Scientist: The target is the omega subunit of a bacterial RNA polymerase, from Aerococcus, and the chain shown may be only one domain of it. The binder is an antibody Fv, with heavy chain H: and light chain L:.
Target sequence: MIIYPSIDRLLEKVNSKYSLCSVSAKRAHDLQVNRNPMLNEYRSPKYVGQALEEITSNDLVIDPESLR
Starting binder: VH: QVQLVQSGGEVKKPGASVKVSCKASGYTSSIGNVSWVRQAPGQGLEWMGWIRSADDETNYEQKFQGRVTMTTDTSTGTAYMELRSLTSDDTAVYYCARVQLIFHDGPLAYYMGVWGQGTTVTVSS VL: DIQLTQSPDSLAVSLGERATINCKSSQSLLDEEEGRYNLAWYQQKPGQPPKLLIYWASILHSGVPDRFSGSGSGTDFTLTISSLQAEDVAVYYCQQNLQNPVTFGGGTKVDIK

Predicted structure:
Amino acid sequence: MIIYPSIDRLLEKVNSKYSLCSVSAKRAHDLQVNRNPMLNEYRSPKYVGQALEEITSNDLVIDPESLR
Amino acid sequence: QVQLVQSGGEVKKPGASVKVSCKASGYTSSIGNVSWVRQAPGQGLEWMGWIRSADDETNYEQKFQGRVTMTTDTSTGTAYMELRSLTSDDTAVYYCARVQLIFHDGPLAYYMGVWGQGTTVTVSS
Amino acid sequence: DIQLTQSPDSLAVSLGERATINCKSSQSLLDEEEGRYNLAWYQQKPGQPPKLLIYWASILHSGVPDRFSGSGSGTDFTLTISSLQAEDVAVYYCQQNLQNPVTFGGGTKVDIK
Repeated sequence: MIIYPSIDRLLEKVNSKYSLCSVSAKRAHDLQVNRNPMLNEYRSPKYVGQALEEITSNDLVIDPESLR
Repeated sequence: QVQLVQSGGEVKKPGASVKVSCKASGYTSSIGNVSWVRQAPGQGLEWMGWIRSADDETNYEQKFQGRVTMTTDTSTGTAYMELRSLTSDDTAVYYCARVQLIFHDGPLAYYMGVWGQGTTVTVSS
Repeated sequence: DIQLTQSPDSLAVSLGERATINCKSSQSLLDEEEGRYNLAWYQQKPGQPPKLLIYWASILHSGVPDRFSGSGSGTDFTLTISSLQAEDVAVYYCQQNLQNPVTFGGGTKVDIK
């Protein structure tokens, strides 16, 4: 279980807040379409928040090369 | 920093069972999706199956169907793989690997990003 | 099931020279949804678990030296080490995750000549 992560903690894992927007949108769509959660429980009722929880849990990883 | 720590090596007799544990530690205690891969001495990698801790869905390679059981304990961040009816052909190093979803400029890919240190299981009479 | 056949089984390359490893799949590895080939390359040094080098056939995982590169399409894929270093002595495996069961190639051992 992950409490909704602060922007500061998320930025420790990524180099750019623009990448947070892109990855969370892509994963939110993936969650909606493919029904493939990586956590058994989410704090956020929204797919975008759930994607952010997966980043915090290190189940969803942003490759730094893609941030360029 | 996510690490996977596996249980220690075991020596078993033919017909016995072995249960290998794989515990997540470090930055996150979530075990996530876990694949089990084994490697016989001097041989290549052999995928045994995976378990998704979110819903306990499993997918076993046909060779192991009926002999393998994979489980997770989300409260401890631990995955387990039990292999029954052991033979000498089951002598191998058994790895757990956390399957992560990687984002790269649009596409998402699953890959085995974090591996345990391996557990040597020796089956001899 | 998708079978992966690696060649050669082993190869010896002089320091600083190019090493080329091939992987052939029994069927196309194209992921229709993503428009990319679902093939990864892993490096396994003696006594260690495998380590991801390349995913989506050609994308270099972060932290992997740029002397490693991947290419190919359809059923034919190549891992290239442009200038072999001593620390590159290992066994290399290709892996598909397009469909279950997940399968690995048989491995290619790379040694210094």
Where does the binder sit?

Colleague: Residues count straight along each chain, not by an antibody scheme. The modelled site combines target helix residues such as S22, V23, K26, R27 and D30, the loop from R35 to N40, and the stretch from S57 to S66. The third heavy-chain loop, CDR-H3, does most of the work. H:L101 and H:F103 pack on the target and pair backbone to backbone with its strand, H:L108 lies on the helix, and H:R98 forms a salt bridge with target D59. From the light chain, L:E34 forms one with target K26. All of this, structures and binding outcomes alike, is calculated; none of it has been measured at the bench.

Scientist: First trial, on the starting design: rate H:L101->V with H:G106->Y. Helps, hurts, or neutral?

Colleague: Hurts, by a large predicted margin, so the reference stays. H:L101 sits in CDR-H3, packing on target R27, M38 and L60 while its backbone bonds to D59 and V61. H:G106 is just near K26. With both mutations the model settles on no reliable placement, so there are no new contacts to compare. Valine's smaller side chain may fill the L101 site less well, but tyrosine at 106 could share the blame.

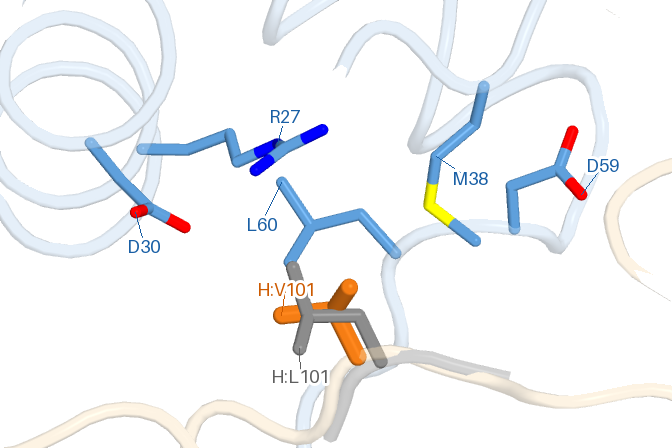
Close-up of H:L101->V, with the old side chain gray, the new one orange and target residues R27, D30, M38, D59 and L60 blue. Here and below, any dashes link polar atoms that lie close in one sampled model; the discussion ignores those that don't recur across predictions.

Scientist: Next trial: does H:Y27->S with H:Y111->W reduce the binder's predicted affinity for the target?

Colleague: No, predicted affinity seems steady, and the reference is unchanged. In CDR-H1, H:Y27 only grazes target T56; serine hydrogen-bonds to K13 instead. In CDR-H3, H:Y111 is close to V61, and tryptophan finds no lasting contact. Elsewhere the model loses H:I102 on D63, H:F103 on S22 and the L:E34 salt bridge with K26. The contacts don't show why those losses cost nothing overall.

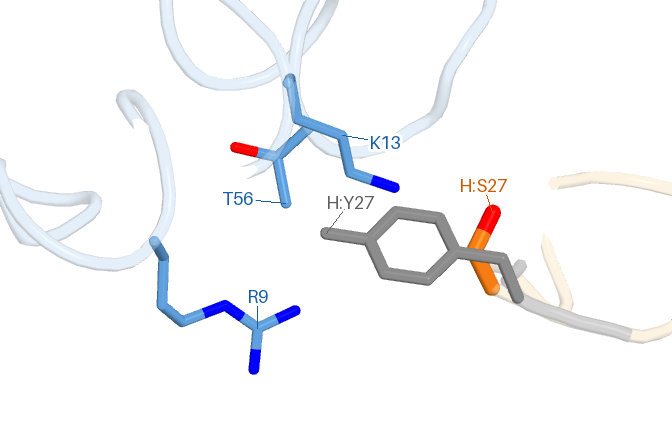
Close-up of H:Y27->S with target residues R9, K13 and T56.

Scientist: Would you keep the H:F103->M, H:L108->W variant or drop it?

Colleague: Drop it; predicted binding suffers badly. In the reference, H:F103 packs on target S22, V23, K26 and I62 and pairs through its backbone with V61 and D63. H:L108 covers K26, R27 and D30. The mutated pair has no dependable modelled pose. Methionine lacks phenylalanine's aromatic ring and tryptophan is much larger than leucine; either change could plausibly disturb the fit, and this trial can't separate them.

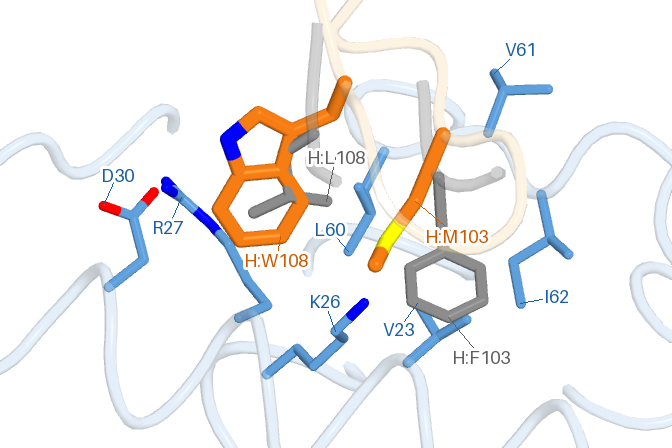
Close-up of H:F103->M and H:L108->W with target residues V23, K26, R27, D30, L60, V61 and I62.

Scientist: Is H:I102->L with L:E34->L likely to make the binder stickier toward the target?

Colleague: No, it's predicted to be less sticky, so the reference holds. H:L102 still packs on target D63 and adds V61. On the light chain, L:E34 gives up its salt bridge with K26, and leucine makes no steady contact there. H:H104 gains D63 while H:T28 loses S57. The missing negative charge opposite K26 is a reasonable suspect, though the two mutations came together.

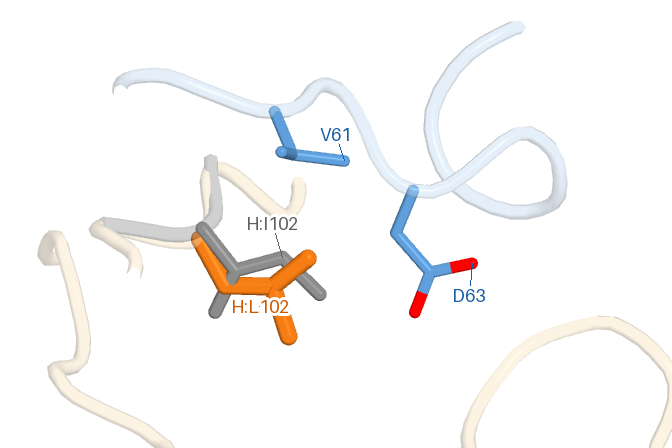
Close-up of H:I102->L with target residues V61 and D63.

Scientist: Is the H:G106->P, H:Y111->H variant a stronger binder than the reference?

Colleague: No, weaker by prediction, and it isn't carried forward. Both positions are in CDR-H3. H:P106 stays near target K26 without a firm contact, just as glycine does. H:H111 loses tyrosine's slight touch on V61. H:F103 also stops packing on S22. Those are small changes, and they don't really explain the drop.

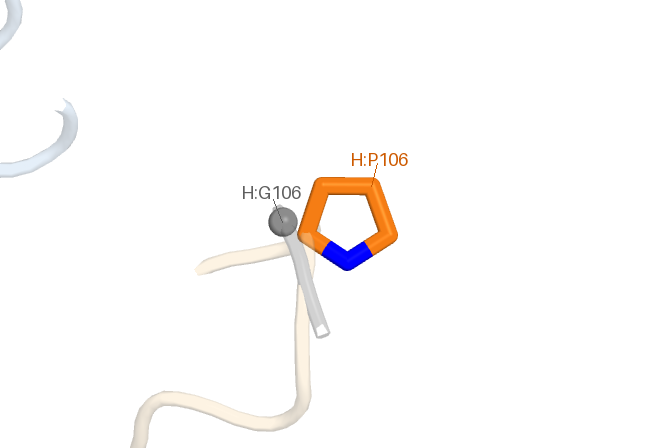
Close-up of H:G106->P, with no target residue close enough to be drawn.

Scientist: Which direction does predicted binding move with H:R98->N and H:F103->Q?

Colleague: Downward, and the starting design is still the reference. H:R98 bonds to the backbone of target S57 and forms a salt bridge with D59; asparagine merely sits near N58 and D59. H:Q103 keeps the backbone pairing with V61 and D63 but packs only on V23. New contacts from H:T74 to N40 and H:H104 to E65 don't rescue it. The likely cost is a lost positive charge, a lost aromatic ring, or both.

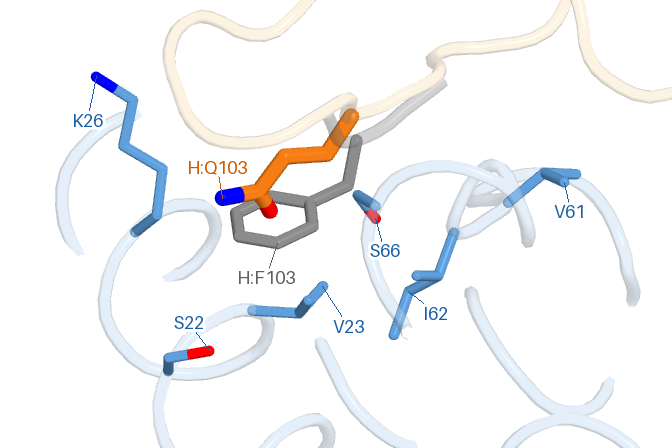
Close-up of H:F103->Q with target residues S22, V23, K26, V61, I62 and S66.

Scientist: Rate H:S30->H with H:F103->Y: helps, hurts, or neutral?

Colleague: Helps, by prediction, and this variant becomes the reference. H:S30, in CDR-H1, only skims target L39, S57 and D59. Histidine packs on L39 and hydrogen-bonds to D59 and to the backbone of M38. H:Y103 keeps all of phenylalanine's packing and backbone pairing, and adds a hydrogen bond to S22. H:T28 loses S57. Tyrosine probably suits this spot because it stays aromatic while adding a polar group, but the gain belongs to the pair.

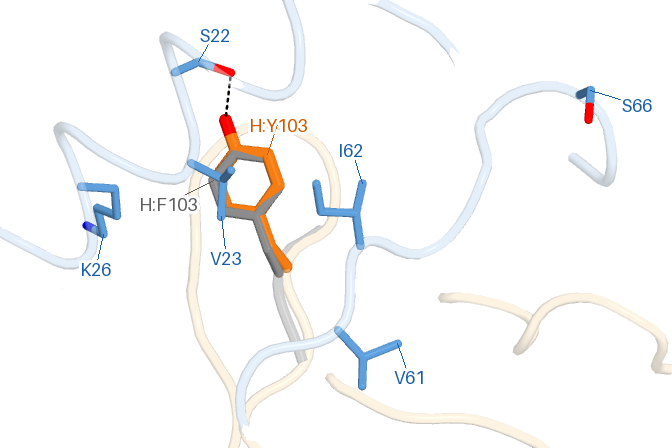
Close-up of H:F103->Y with target residues S22, V23, K26, V61, I62 and S66.

Scientist: On that new reference, does H:N33->M with H:H104->Y reduce predicted affinity?

Colleague: No, predicted affinity seems to increase, and both mutations are carried forward. H:N33 has only a light touch on target M38, whereas methionine packs against it. H:H104 is near D63 and E65; tyrosine packs on both and on S66. H:R52 also gains N36, while H:R98 loses its bond to the backbone of N58 and H:L101 loses M38. Larger side chains that cover more of the target probably account for the gain, with no way to divide it between them.

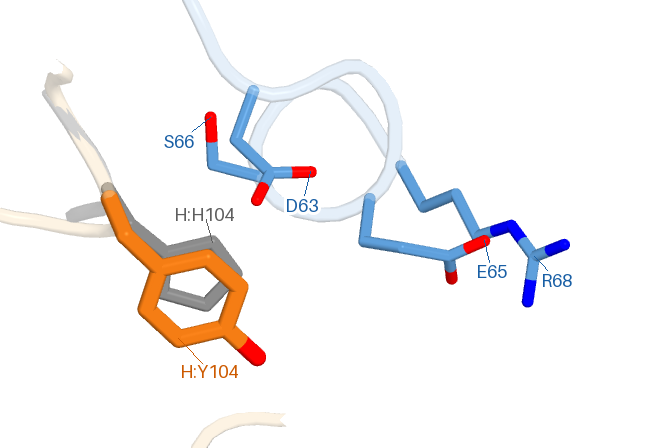
Close-up of H:H104->Y with target residues D63, E65, S66 and R68.

Scientist: Would you keep the H:G106->N, H:P107->A variant or drop it?

Colleague: Keep it; predicted binding improves, and this is the new reference. H:N106 now hydrogen-bonds to target K26 through its own backbone, where glycine was only close by. H:A107 remains near K26, much as proline was. Next door, the backbone of H:D105 gains a bond to S66. The added backbone bonds may explain the improvement, but which mutation brings them is unclear.

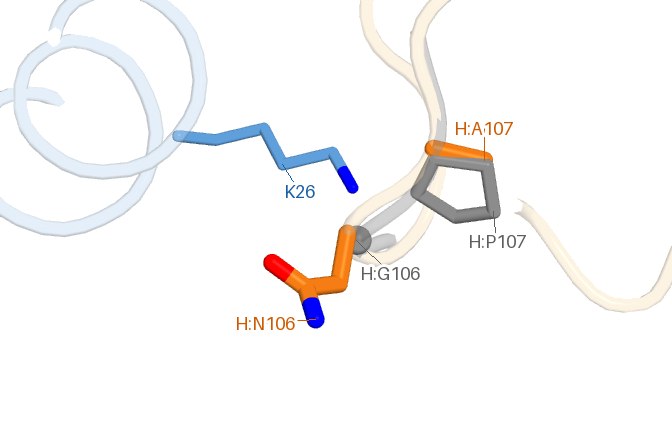
Close-up of H:G106->N and H:P107->A with target residue K26.

Scientist: Is L:H61->F with L:N100->L likely to make the binder stickier?

Colleague: No, likely unchanged in the predictions, so the reference stays put. L:H61 is in CDR-L2 and L:N100 in CDR-L3. Neither has a steady target contact, and neither do their replacements. Greasier side chains probably gain little where they don't meet the target.

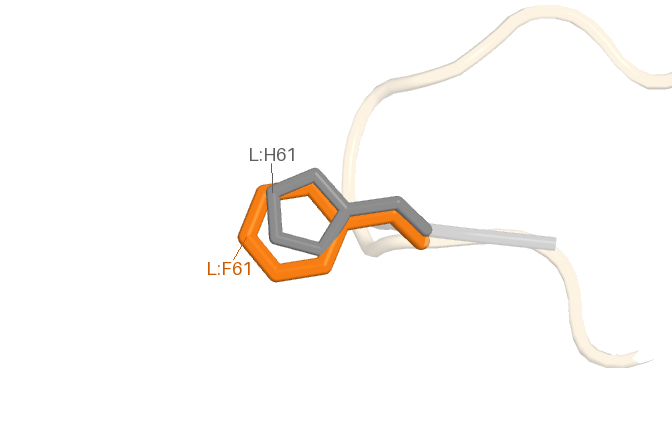
Close-up of L:H61->F, with no target residue close enough to be drawn.

Scientist: Is the H:A54->T, H:I102->T variant a stronger binder than the reference?

Colleague: No, it's predicted to be much weaker, and it's set aside. H:A54, in CDR-H2, packs on target P37, M38 and L39; threonine loses P37. H:T102 gives up D63 and only brushes V61. Around them, H:M33 loses M38, and H:R52 loses N36 and its bond to the backbone of P37. New contacts from H:H30 and H:L101 to M38, and from H:S53 to N40, don't compensate. Threonine's extra size at 54 may disturb those neighbors, though the change at 102 may matter too.

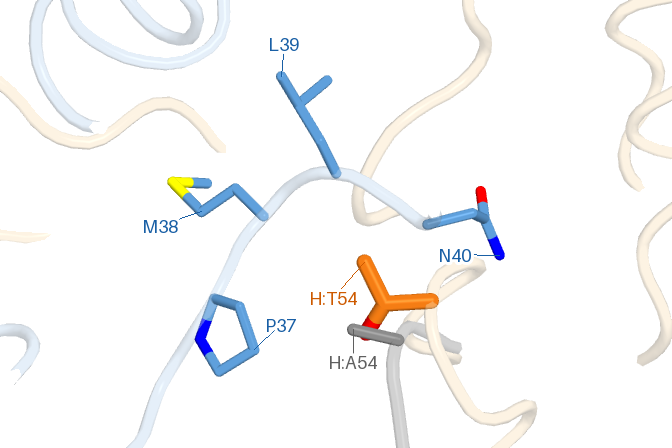
Close-up of H:A54->T with target residues P37, M38, L39 and N40.

Scientist: Which direction does predicted binding move with H:A54->G and L:S62->L?

Colleague: Nowhere; it stays flat, and the reference is kept. H:G54 sits close to target P37, M38, L39 and N40 without truly packing. L:L62, in CDR-L2, packs on P64, where serine only touches it. H:R52 trades its bond to the backbone of P37 for packing on P37 and M38, and H:D55 packs on P37. Gains and losses may roughly cancel.

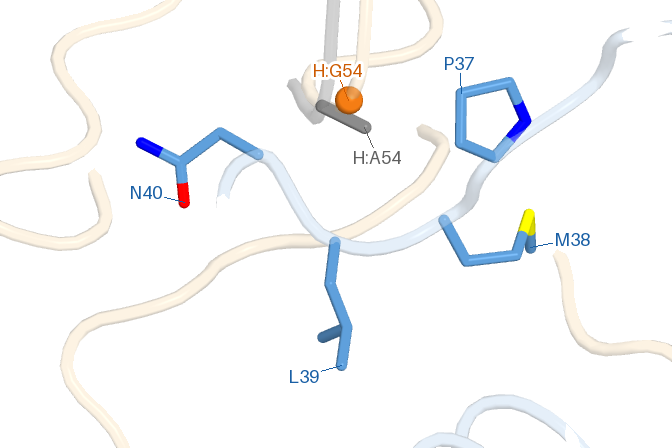
Close-up of H:A54->G with target residues P37, M38, L39 and N40.

Scientist: Rate H:Y103->V with L:E34->M: helps, hurts, or neutral?

Colleague: Hurts, according to the predictions, so nothing changes in the reference. H:Y103 packs on target S22, V23, K26, I62 and S66. Valine reaches only V23 and L60, though the backbone pairing with V61 and D63 survives. L:M34 packs on K26 but can't form glutamate's salt bridge, and the backbone bond from H:N106 to K26 goes too. Lost aromatic bulk and lost charge are both plausible causes.

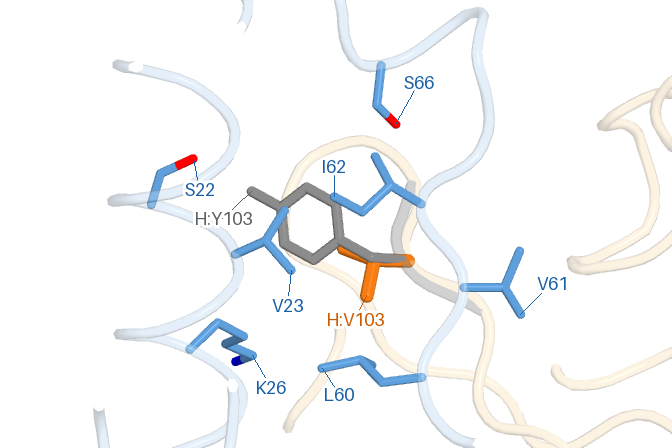
Close-up of H:Y103->V with target residues S22, V23, K26, L60, V61, I62 and S66.

Scientist: Does H:I102->L with L:S62->L reduce the predicted affinity?

Colleague: No, it seems steady, and the reference remains. H:L102 keeps target D63 and adds V61, while L:L62 packs on P64. Isoleucine and leucine are similar in size and greasiness, which fits the flat result. It also makes L:E34->L the likelier culprit in the earlier trial that paired it with H:I102->L, although the reference has changed since.

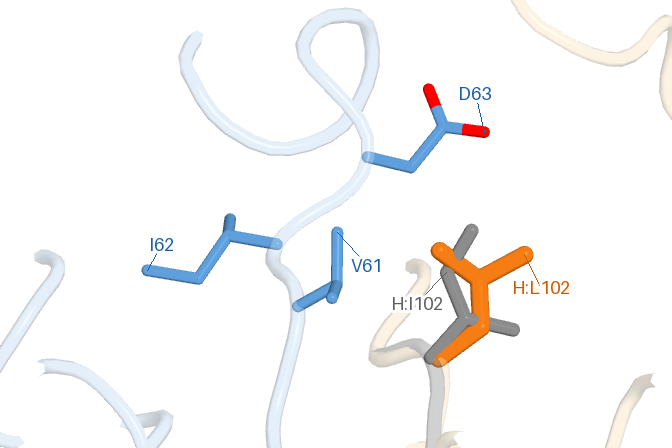
Close-up of H:I102->L with target residues V61, I62 and D63.

Scientist: Would you keep H:Y103->L with H:L108->H or drop it?

Colleague: Drop it; predicted binding suffers heavily. H:L103 packs on target V23, L60 and I62 and keeps its backbone pairing, but loses S22, K26 and S66. H:H108 hydrogen-bonds to D30 and still packs on K26, yet gives up R27. H:I102 loses D63 and H:D105 loses its backbone bond to S66. Fresh contacts from H:Y104, H:Y110 and L:Y55 don't make up for it. Leucine's missing aromatic ring may be part of the cost.

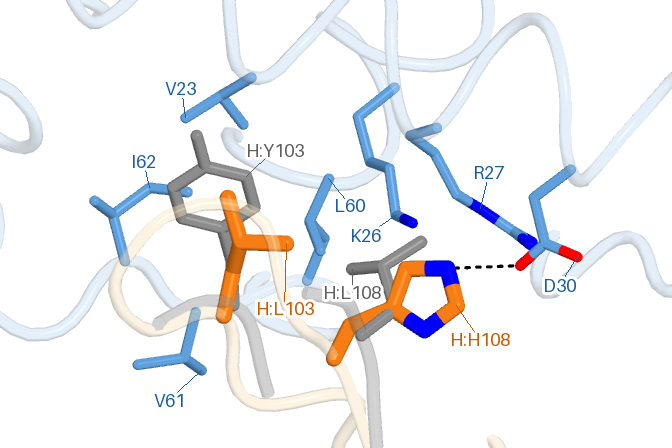
Close-up of H:Y103->L and H:L108->H with target residues V23, K26, R27, D30, L60, V61 and I62.

Scientist: Is H:V99->F with H:Q100->K likely to make the binder stickier?

Colleague: No, likely less sticky by prediction, and the reference stands. H:F99 is no more engaged with target M38 than valine was. H:Q100 bonds to the backbone of N58; lysine only hovers near N58, D59 and V61. H:R52 loses its bond to the backbone of P37, while H:Y110 gains M38. Losing the glutamine's hydrogen bond is the clearest candidate cause.

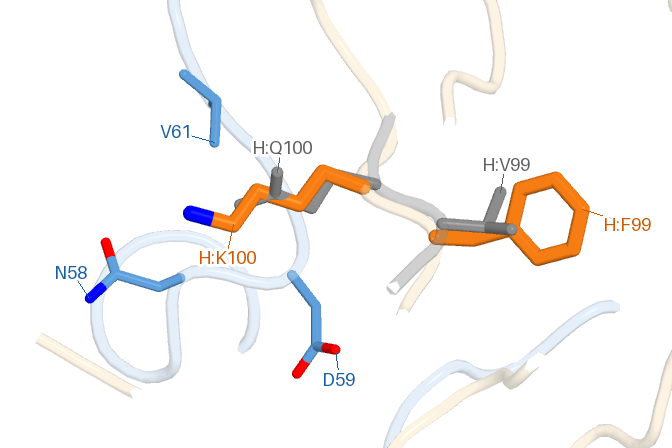
Close-up of H:Q100->K and H:V99->F with target residues N58, D59 and V61.

Scientist: Is the H:A54->I, H:Y104->F variant a stronger binder than the reference?

Colleague: No, much weaker in the predictions, so it isn't adopted. H:I54 keeps target P37, M38 and L39 and adds N40. H:F104 packs on D63, E65 and S66. H:L101 gains M38 and L:Y55 gains D63. Yet H:M33 loses M38, and H:R52 loses N36 and the backbone of P37, the same losses seen with threonine at 54. A bulkier residue there may crowd its neighbors, though tyrosine's missing hydroxyl at 104 could contribute.

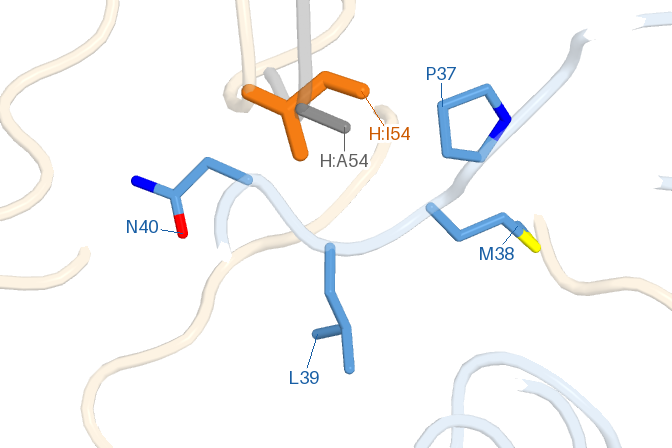
Close-up of H:A54->I with target residues P37, M38, L39 and N40.

Scientist: Which design stands as the best, then?

Colleague: The one carrying H:S30->H, H:N33->M, H:F103->Y, H:H104->Y, H:G106->N and H:P107->A. It's predicted to bind far better than the start, with a confidently modelled interface.
Best design: VH: QVQLVQSGGEVKKPGASVKVSCKASGYTSHIGMVSWVRQAPGQGLEWMGWIRSADDETNYEQKFQGRVTMTTDTSTGTAYMELRSLTSDDTAVYYCARVQLIYYDNALAYYMGVWGQGTTVTVSS VL: DIQLTQSPDSLAVSLGERATINCKSSQSLLDEEEGRYNLAWYQQKPGQPPKLLIYWASILHSGVPDRFSGSGSGTDFTLTISSLQAEDVAVYYCQQNLQNPVTFGGGTKVDIK

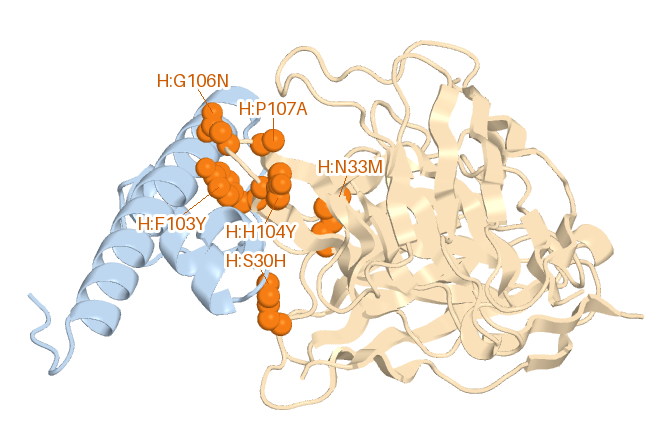
The whole final complex, with the target pale blue, the binder pale orange and the side chains that differ from the start shown as orange spheres.

Scientist: So what does this target want from a binder?

Colleague: The predictions favor a CDR-H3 that pairs with the target strand around D59 to D63 and packs on the helix beside it. Position H:103 wants an aromatic side chain, with tyrosine in the best design; methionine, glutamine, valine and leucine all appear in losing pairs, even when the backbone pairing survives. Leucine is worth keeping at H:101 and H:108, and isoleucine or leucine at H:102.

Charge and polarity matter at the edges. Keep H:R98 for target D59, H:Q100 for the backbone of N58, and L:E34 for K26, remembering that one level trial lost that last salt bridge. Around the M38 loop, histidine at H:30 and methionine at H:33 look favorable, and H:54 should stay small: glycine is tolerated, while threonine and isoleucine come with large losses. Tyrosine at H:104 and asparagine at H:106 belong to winning pairs; proline and tyrosine at H:106 belong to losing ones.

Avoid trading away charge, aromatic bulk or a snug fit at these positions, and expect little from L:61 or L:100, which don't meet the target. Since mutations were tried in pairs, most of these single-position lessons remain inferences.